The starting design was a helical minibinder of 76 residues, modelled against a reverse transcriptase zinc-binding domain-containing protein from Artemisia annua.

Target sequence: MESLLCPCCNNNVEDSNHVLFTCNVALELWNIIEMWLDLHIPEFVNIADMFEWIDEHDGGSKQWRILNTTCVTVIWILWMYRNSVVFDGTTIKKHQLFDMVVLFSYNWFCNRNSKGRINWNAWMQNPRM

Starting binder sequence: MTQEELYKEIDKLSIEQLKELMKNILEEFGIEPFPDDEYSDRYIFGKGNEEFLKMILKLFVRVEPDVVEKLIKEVK

A model of the two together, with the target as the first chain:
Amino acid sequence: MESLLCPCCNNNVEDSNHVLFTCNVALELWNIIEMWLDLHIPEFVNIADMFEWIDEHDGGSKQWRILNTTCVTVIWILWMYRNSVVFDGTTIKKHQLFDMVVLFSYNWFCNRNSKGRINWNAWMQNPRM
Amino acid sequence: MTQEELYKEIDKLSIEQLKELMKNILEEFGIEPFPDDEYSDRYIFGKGNEEFLKMILKLFVRVEPDVVEKLIKEVK
Repeated sequence: MESLLCPCCNNNVEDSNHVLFTCNVALELWNIIEMWLDLHIPEFVNIADMFEWIDEHDGGSKQWRILNTTCVTVIWILWMYRNSVVFDGTTIKKHQLFDMVVLFSYNWFCNRNSKGRINWNAWMQNPRM
Repeated sequence: MTQEELYKEIDKLSIEQLKELMKNILEEFGIEPFPDDEYSDRYIFGKGNEEFLKMILKLFVRVEPDVVEKLIKEVK
């Protein structure tokens, strides 16, 4: 590796917490997720912060599952994006990340046969409604 | 199995077993696997990044422990 810098922003030393939470790419995605879920999401600095926040949310088991499913999907999509930048900077684009989160989290939530299934149009607008 | 026991089982898996487990979990989630192993190695698994793959799988343990327990037995 010729650089210790994050391949996604090229401004800070890369580690997993940076890639997932503090990189400008990650911050931008989390902000869109905050608007999508209609919920204030603090700036997490690691995965433990994220799960702590999810567990403190008292909206019931359906809300807990929605938050876990969507947030874990964000983690995975940010990593896929980082790998795309490293191996082939043209396959996954920054502007596709939100749509990928929406699609993958929908499939996950619905395929687990969770109580209170939500249709695609509702999920795309705001899964917490 | 407890969450801690599942974490220990994940830590024991080879890179090949970790990849198969991840693939099987995604299929259980209704997420279509990517079209070939080279694509998966580049984008889903991060070639040579065993520690990140273990981390993701442990996130799945927290959310879907029964799925992970079932599927971890299938890759061993």

The binder lay across a largely helical, aromatic-rich surface. Its fourth helix placed M55 against target L20 and I47, and L59 among target I47, F51, V72 and I75. Binder F29 and E64 met target W108 and R112, while R42 and Y43 of the third helix reached target F87 and T91, respectively.

All structures here were computed, and every effect on binding was inferred from those models rather than measured. Substitutions always refer to the binder, and each design was built on and compared with the baseline, the best design up to that point.

## Design 1: F29L/I44T

F29L/I44T gave a poorer predicted binder. In helix 2, L29 still rested against target W108 and R112 but lacked the backbone hydrogen bond that F29 had made to W108. Position 44, in helix 3, went from grazing target W76, W79 and M80 to grazing R82. The binder also moved on the target, losing the salt bridge from its E28 to target R112, so the cost could not be assigned to either substitution.

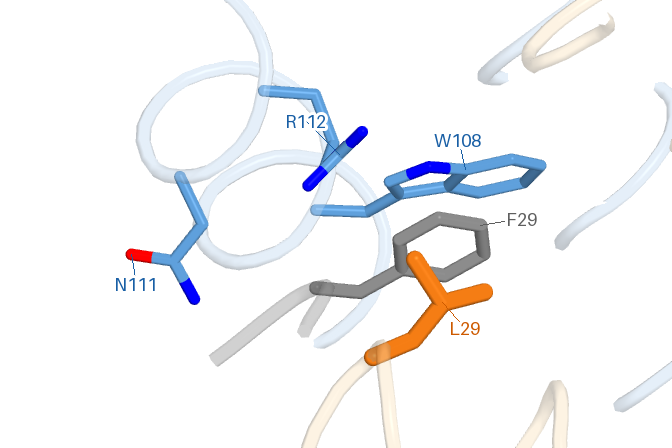
F29L beside target W108, N111 and R112, with the old side chain in gray, the new one in orange and target residues in blue. Dashes in these pictures mark polar contacts in a single prediction; the discussion ignores those that don't recur across predictions.

## Design 2: G30N/F34Q

The G30N/F34Q design was predicted to bind worse. Loop position 30 stayed at the fringe, near target N111. Further along the loop, F34 had leaned on target M80, whereas Q34 found no lasting partner. Replacing a hydrophobic ring with a polar amide probably gave up useful packing, although losing glycine's flexibility may also have mattered.

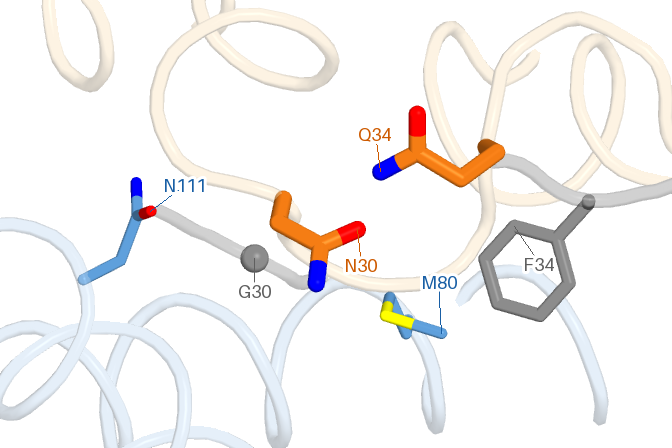
G30N and F34Q with target M80 and N111.

## Design 3: R42E/L59W

With R42E/L59W, the design was a much poorer predicted binder. Position 42 stayed against target F87 despite the charge reversal. W59 kept target F51 and V72 but left I47 and I75, reaching toward N68 and W108 instead. The indole seemed too bulky for the hydrophobic pocket that leucine had occupied.

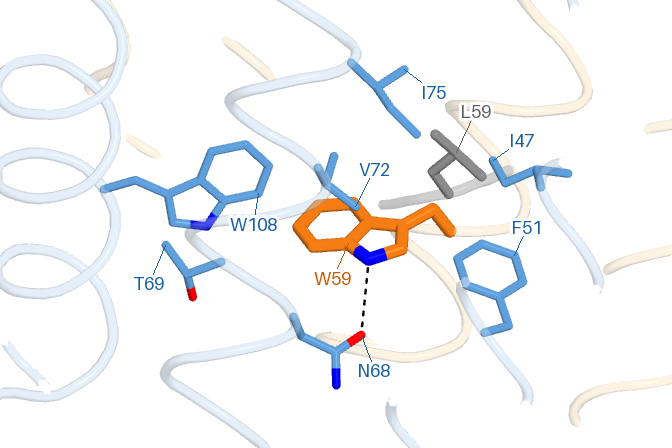
L59W among target I47, F51, N68, V72, I75 and W108.

## Design 4: K47V/E64G

K47V/E64G was predicted to bind far worse. Loop residue 47 came into closer contact with target F87 as valine. However, E64, in the loop after helix 4, had formed salt bridges with target R65 and R112 and a hydrogen bond to W108, and glycine kept none of these. Removing a carboxylate from between the arginines was the likelier cause.

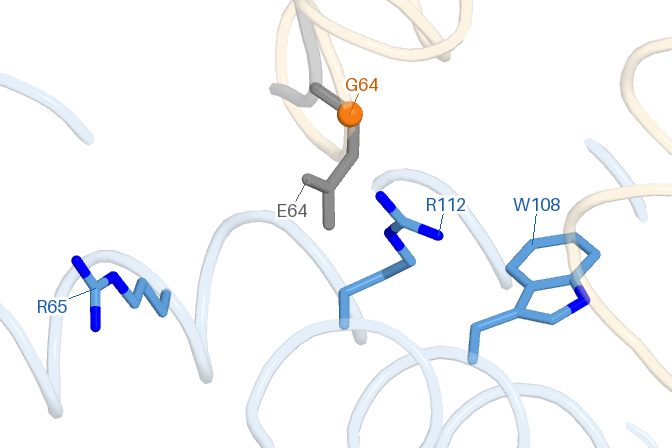
E64G with target R65, W108 and R112.

## Design 5: F29A/E64R

Combining F29A with E64R produced a much poorer predicted binder. A29 touched target W108 but no longer reached R112. R64 also retained only contact with W108, and it brought a positive charge to a site flanked by arginines. The binder settled differently, and its Y43 lost the hydrogen bond to target T91. Both the smaller side chain and the reversed charge plausibly contributed.

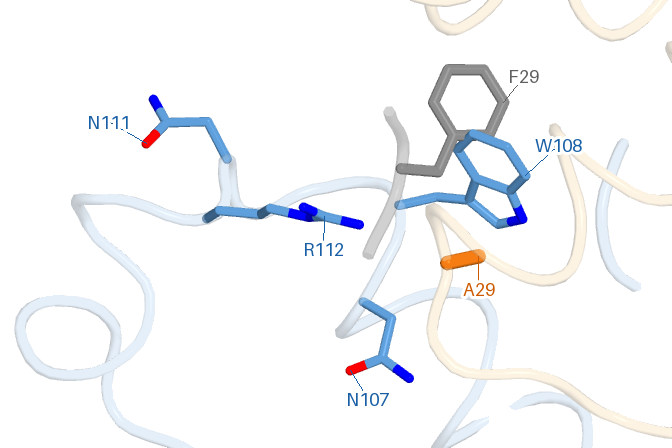
F29A with target N107, W108, N111 and R112.

## Design 6: E28K/L59V

The E28K/L59V pair was predicted to bind much worse. In helix 2, lysine ended the salt bridge between E28 and target R112 and merely brushed N111. V59 remained against target I47, F51 and V72 but fell short of I75. Valine is shorter than leucine and less suited to a helix, so an underfilled pocket may have compounded the lost charge pair.

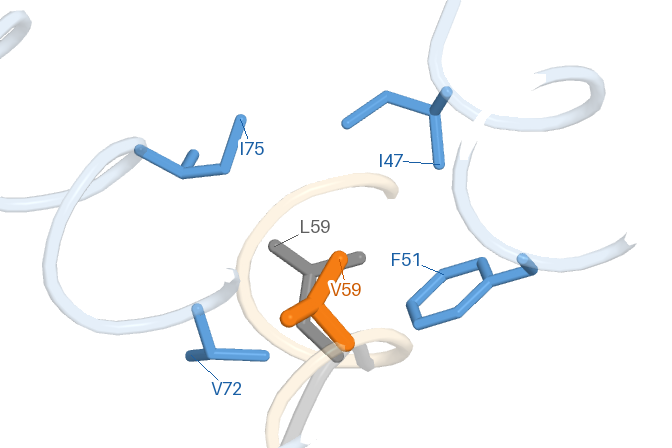
L59V with target I47, F51, V72 and I75.

## Design 7: L26K/L59M

L26K/L59M made a far poorer predicted binder. Both positions kept their partners: K26 in helix 2 lay against target W76, and M59 reached the same pocket residues as leucine. Elsewhere, binder E64 lost its hold on target W108. A charge on a hydrophobic face or a more flexible pocket residue could have been costly, but the contacts at the substituted positions did not explain so large a drop.

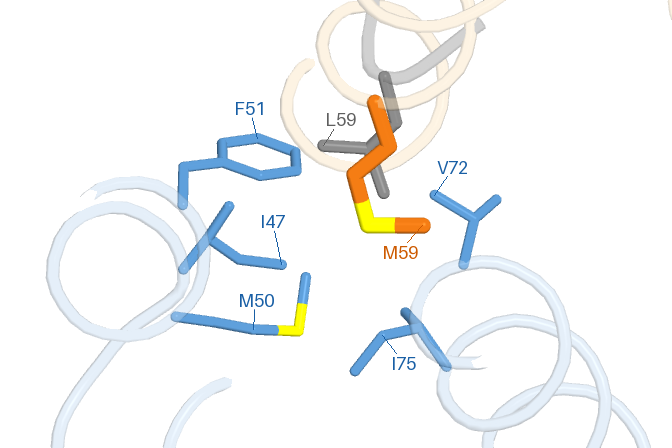
L59M with target I47, M50, F51, V72 and I75.

## Design 8: Y39F/R62H

Y39F/R62H was predicted to bind about as well as the baseline and was not carried forward. Loop residue 39 stayed against target T91 without its hydroxyl. In helix 4, H62 preserved the contact with target F51 but gave up arginine's salt bridge to D55. Neither the hydroxyl nor that bridge appeared essential.

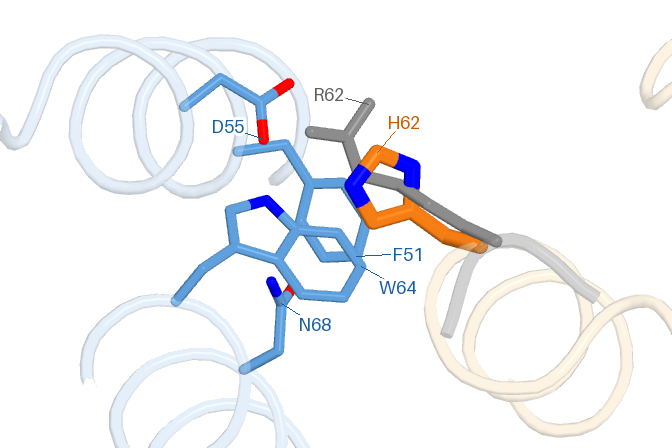
R62H with target F51, D55, W64 and N68.

## Design 9: F29L/K47N

F29L/K47N was a better predicted binder and became the baseline. L29 kept target W108 and R112 as neighbours, and a backbone hydrogen bond to N111 replaced the one to W108. Where K47 had skimmed target F87, N47 formed a hydrogen bond to target E2. Binder I31 also gained contact with target W108, and P33 with W76 and M80, although the E28 salt bridge disappeared.

A closer fit of the loop after helix 2 may have helped. Since F29L had also appeared in design 1, with the opposite outcome, its value could not be judged apart from its partner substitution.

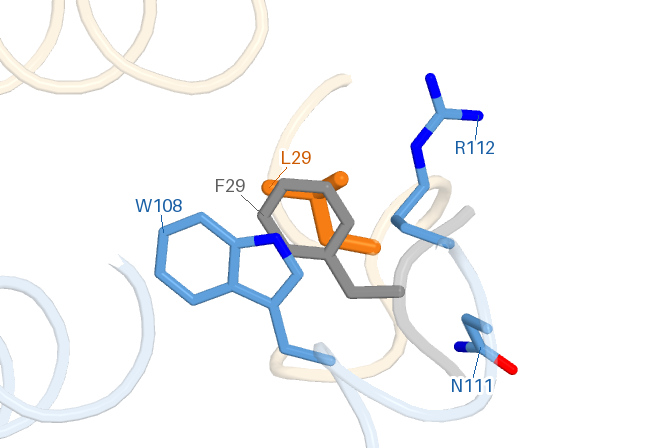
F29L with target W108, N111 and R112.

## Design 10: Y43W/E64D

Adding Y43W/E64D gave a design predicted to bind far worse. W43 gained contact with target I92 but lost the hydrogen bonds that tyrosine had made to D88 and T91. D64 retained the salt bridge to target R112 while losing R65 and W108. Both substitutions conserved the general chemistry, yet these polar contacts seemed to need tyrosine's hydroxyl and glutamate's extra reach.

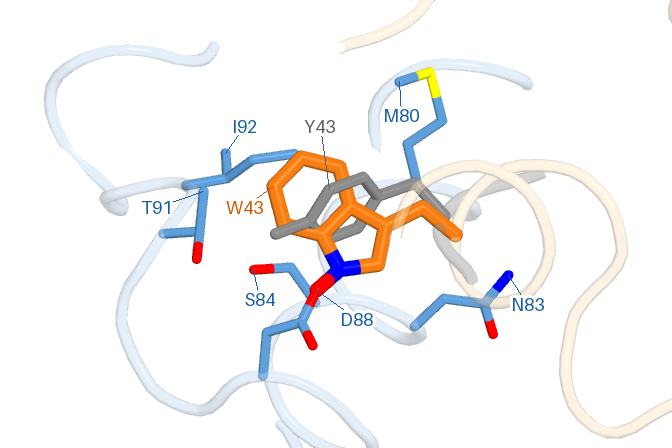
Y43W with target M80, N83, S84, D88, T91 and I92.

## Design 11: R42L/I44F

The R42L/I44F design was a poorer predicted binder. L42 stayed against target F87 and added a backbone hydrogen bond to N83. In this baseline, I44 lay against target W76 and made a backbone hydrogen bond to W79; F44 kept W76 and gained M80 but lost that bond. The larger ring may have displaced the backbone, though the contacts showed a trade with no obvious net cost.

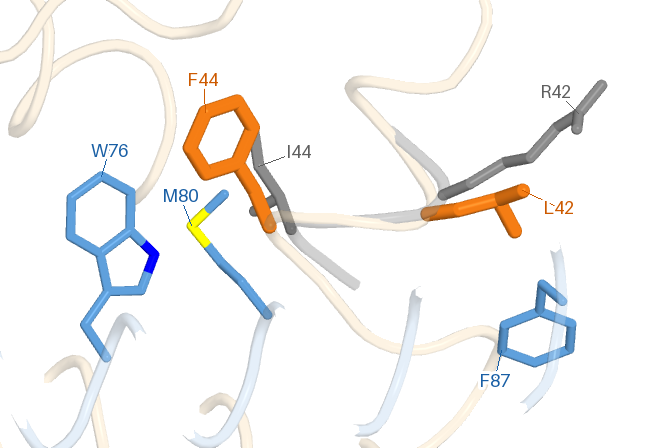
I44F and R42L with target W76, M80 and F87.

## Design 12: I31L/K76Q

I31L/K76Q was predicted to bind better, and both substitutions entered the baseline. L31 maintained the loop's contacts with target F104 and W108 and added a backbone hydrogen bond to W76. Binder I56 also came against that tryptophan as P33 left it. The binder's terminal residue stayed clear of the target as either lysine or glutamine. This pointed to I31L, whose different branching may have let the loop settle better, but it was not tested alone.

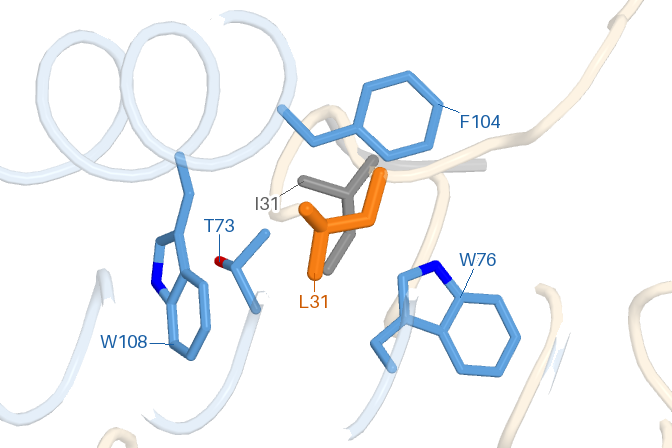
I31L with target T73, W76, F104 and W108.

## Design 13: I44T/G48I

With I44T/G48I, the design was predicted to bind worse. T44 preserved both the contact with target W76 and the backbone hydrogen bond to W79. Loop residue 48, previously out of contact, now touched W79, while binder M55 lost target L20. Threonine offered the tryptophan less hydrophobic surface, and a branched residue in place of glycine may have strained the loop.

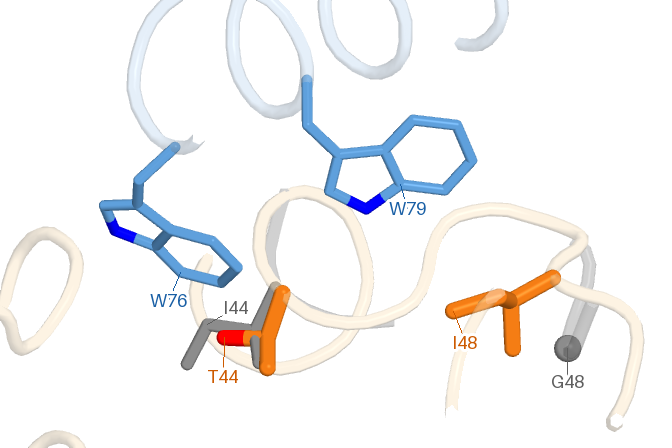
I44T and G48I with target W76 and W79.

## Design 14: L29Y/D66A

L29Y/D66A yielded a much poorer predicted binder. Y29 had the same target partners as leucine, but A66, in helix 5, lost the salt bridge that aspartate had made to target R112. The bonds from binder L31 to target W76 and from binder E64 to target R65 also disappeared. Removing the acid probably hurt, and the larger ring may have disturbed its neighbours.

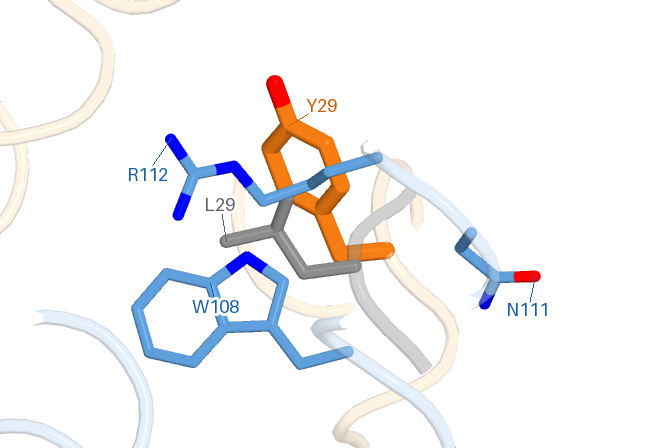
L29Y with target W108, N111 and R112.

## Design 15: E28M/G46S

The E28M/G46S design was predicted to bind worse. Position 28 only grazed target N111 before and after. In the loop, G46 had lightly touched target W79, N83 and F87, whereas S46 rested on W79 and formed a hydrogen bond to R82. These gains did not explain the outcome; the loop may have needed a backbone shape that glycine adopts more easily.

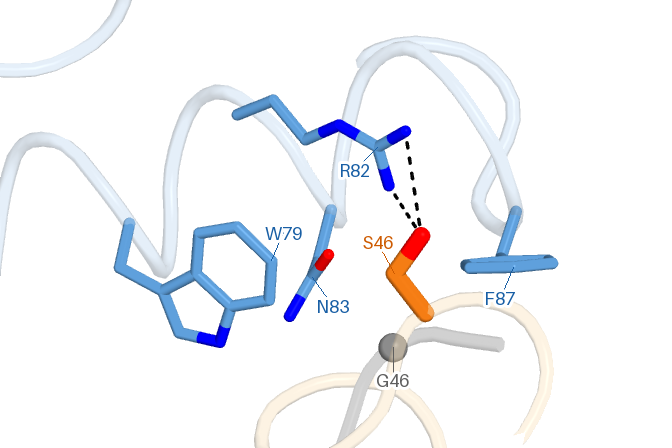
G46S with target W79, R82, N83 and F87.

## Design 16: L29F/E64D

L29F/E64D was a far poorer predicted binder. Restoring phenylalanine kept the contacts with target W108 and R112 but removed the backbone hydrogen bond to N111. As in design 10, D64 paired with target R112 and missed R65 and W108. Binder E28 regained its salt bridge to R112, which evidently did not compensate. The repeated pattern suggested that aspartate was too short for this site.

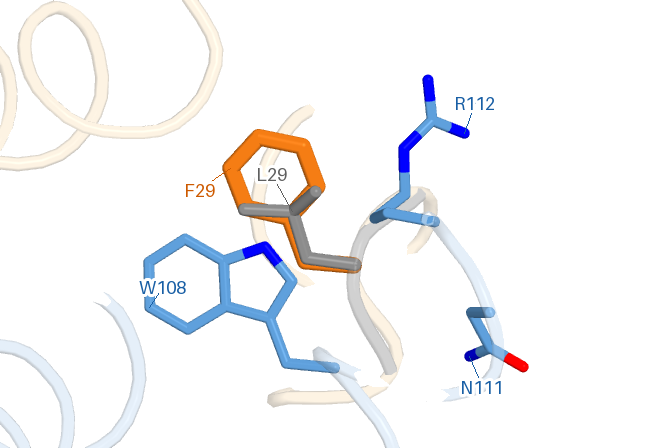
L29F with target W108, N111 and R112.

## What the predictions favor

The best design overall was design 12, which carried F29L/I31L/K47N/K76Q and was predicted to bind far better than the starting design, with a confidently modelled interface.

Final binder sequence: MTQEELYKEIDKLSIEQLKELMKNILEELGLEPFPDDEYSDRYIFGNGNEEFLKMILKLFVRVEPDVVEKLIKEVQ

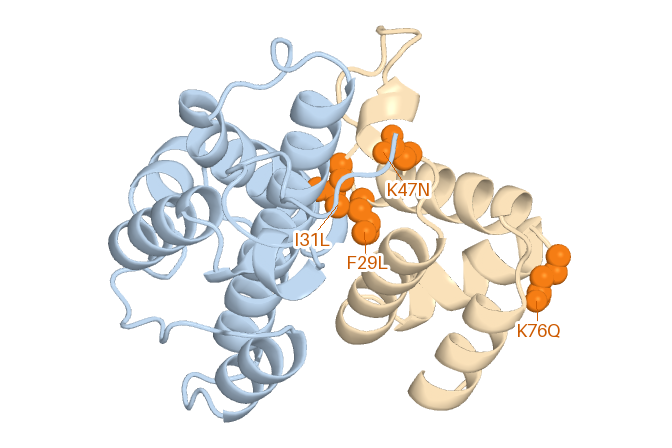
The final complex, with the target in pale blue, the binder in pale orange and the side chains of F29L/I31L/K47N/K76Q as orange spheres.

Because substitutions came in pairs, preferences at single positions remain inferences. The predictions favor medium-sized hydrophobic side chains against the target's aromatic surface: leucine at binder 59 in the pocket of target I47, F51, V72 and I75, leucines at 29 and 31 around target W108, and L26 and I44 against target W76.

Around that core, they favor polar groups with the right reach. Binder E64 spans target R65, W108 and R112, D66 supplies further negative charge beside R112, and Y43 forms hydrogen bonds to target D88 and T91. Asparagine at binder 47 accompanied a gain, while 39 and 62 appeared more tolerant of change.

The changes to avoid, on these predictions, are resizing L59, shortening or removing the acid at 64, neutralizing D66, putting polar residues at 26, 34 or 44, and replacing the loop glycines, even where the replacement adds a contact.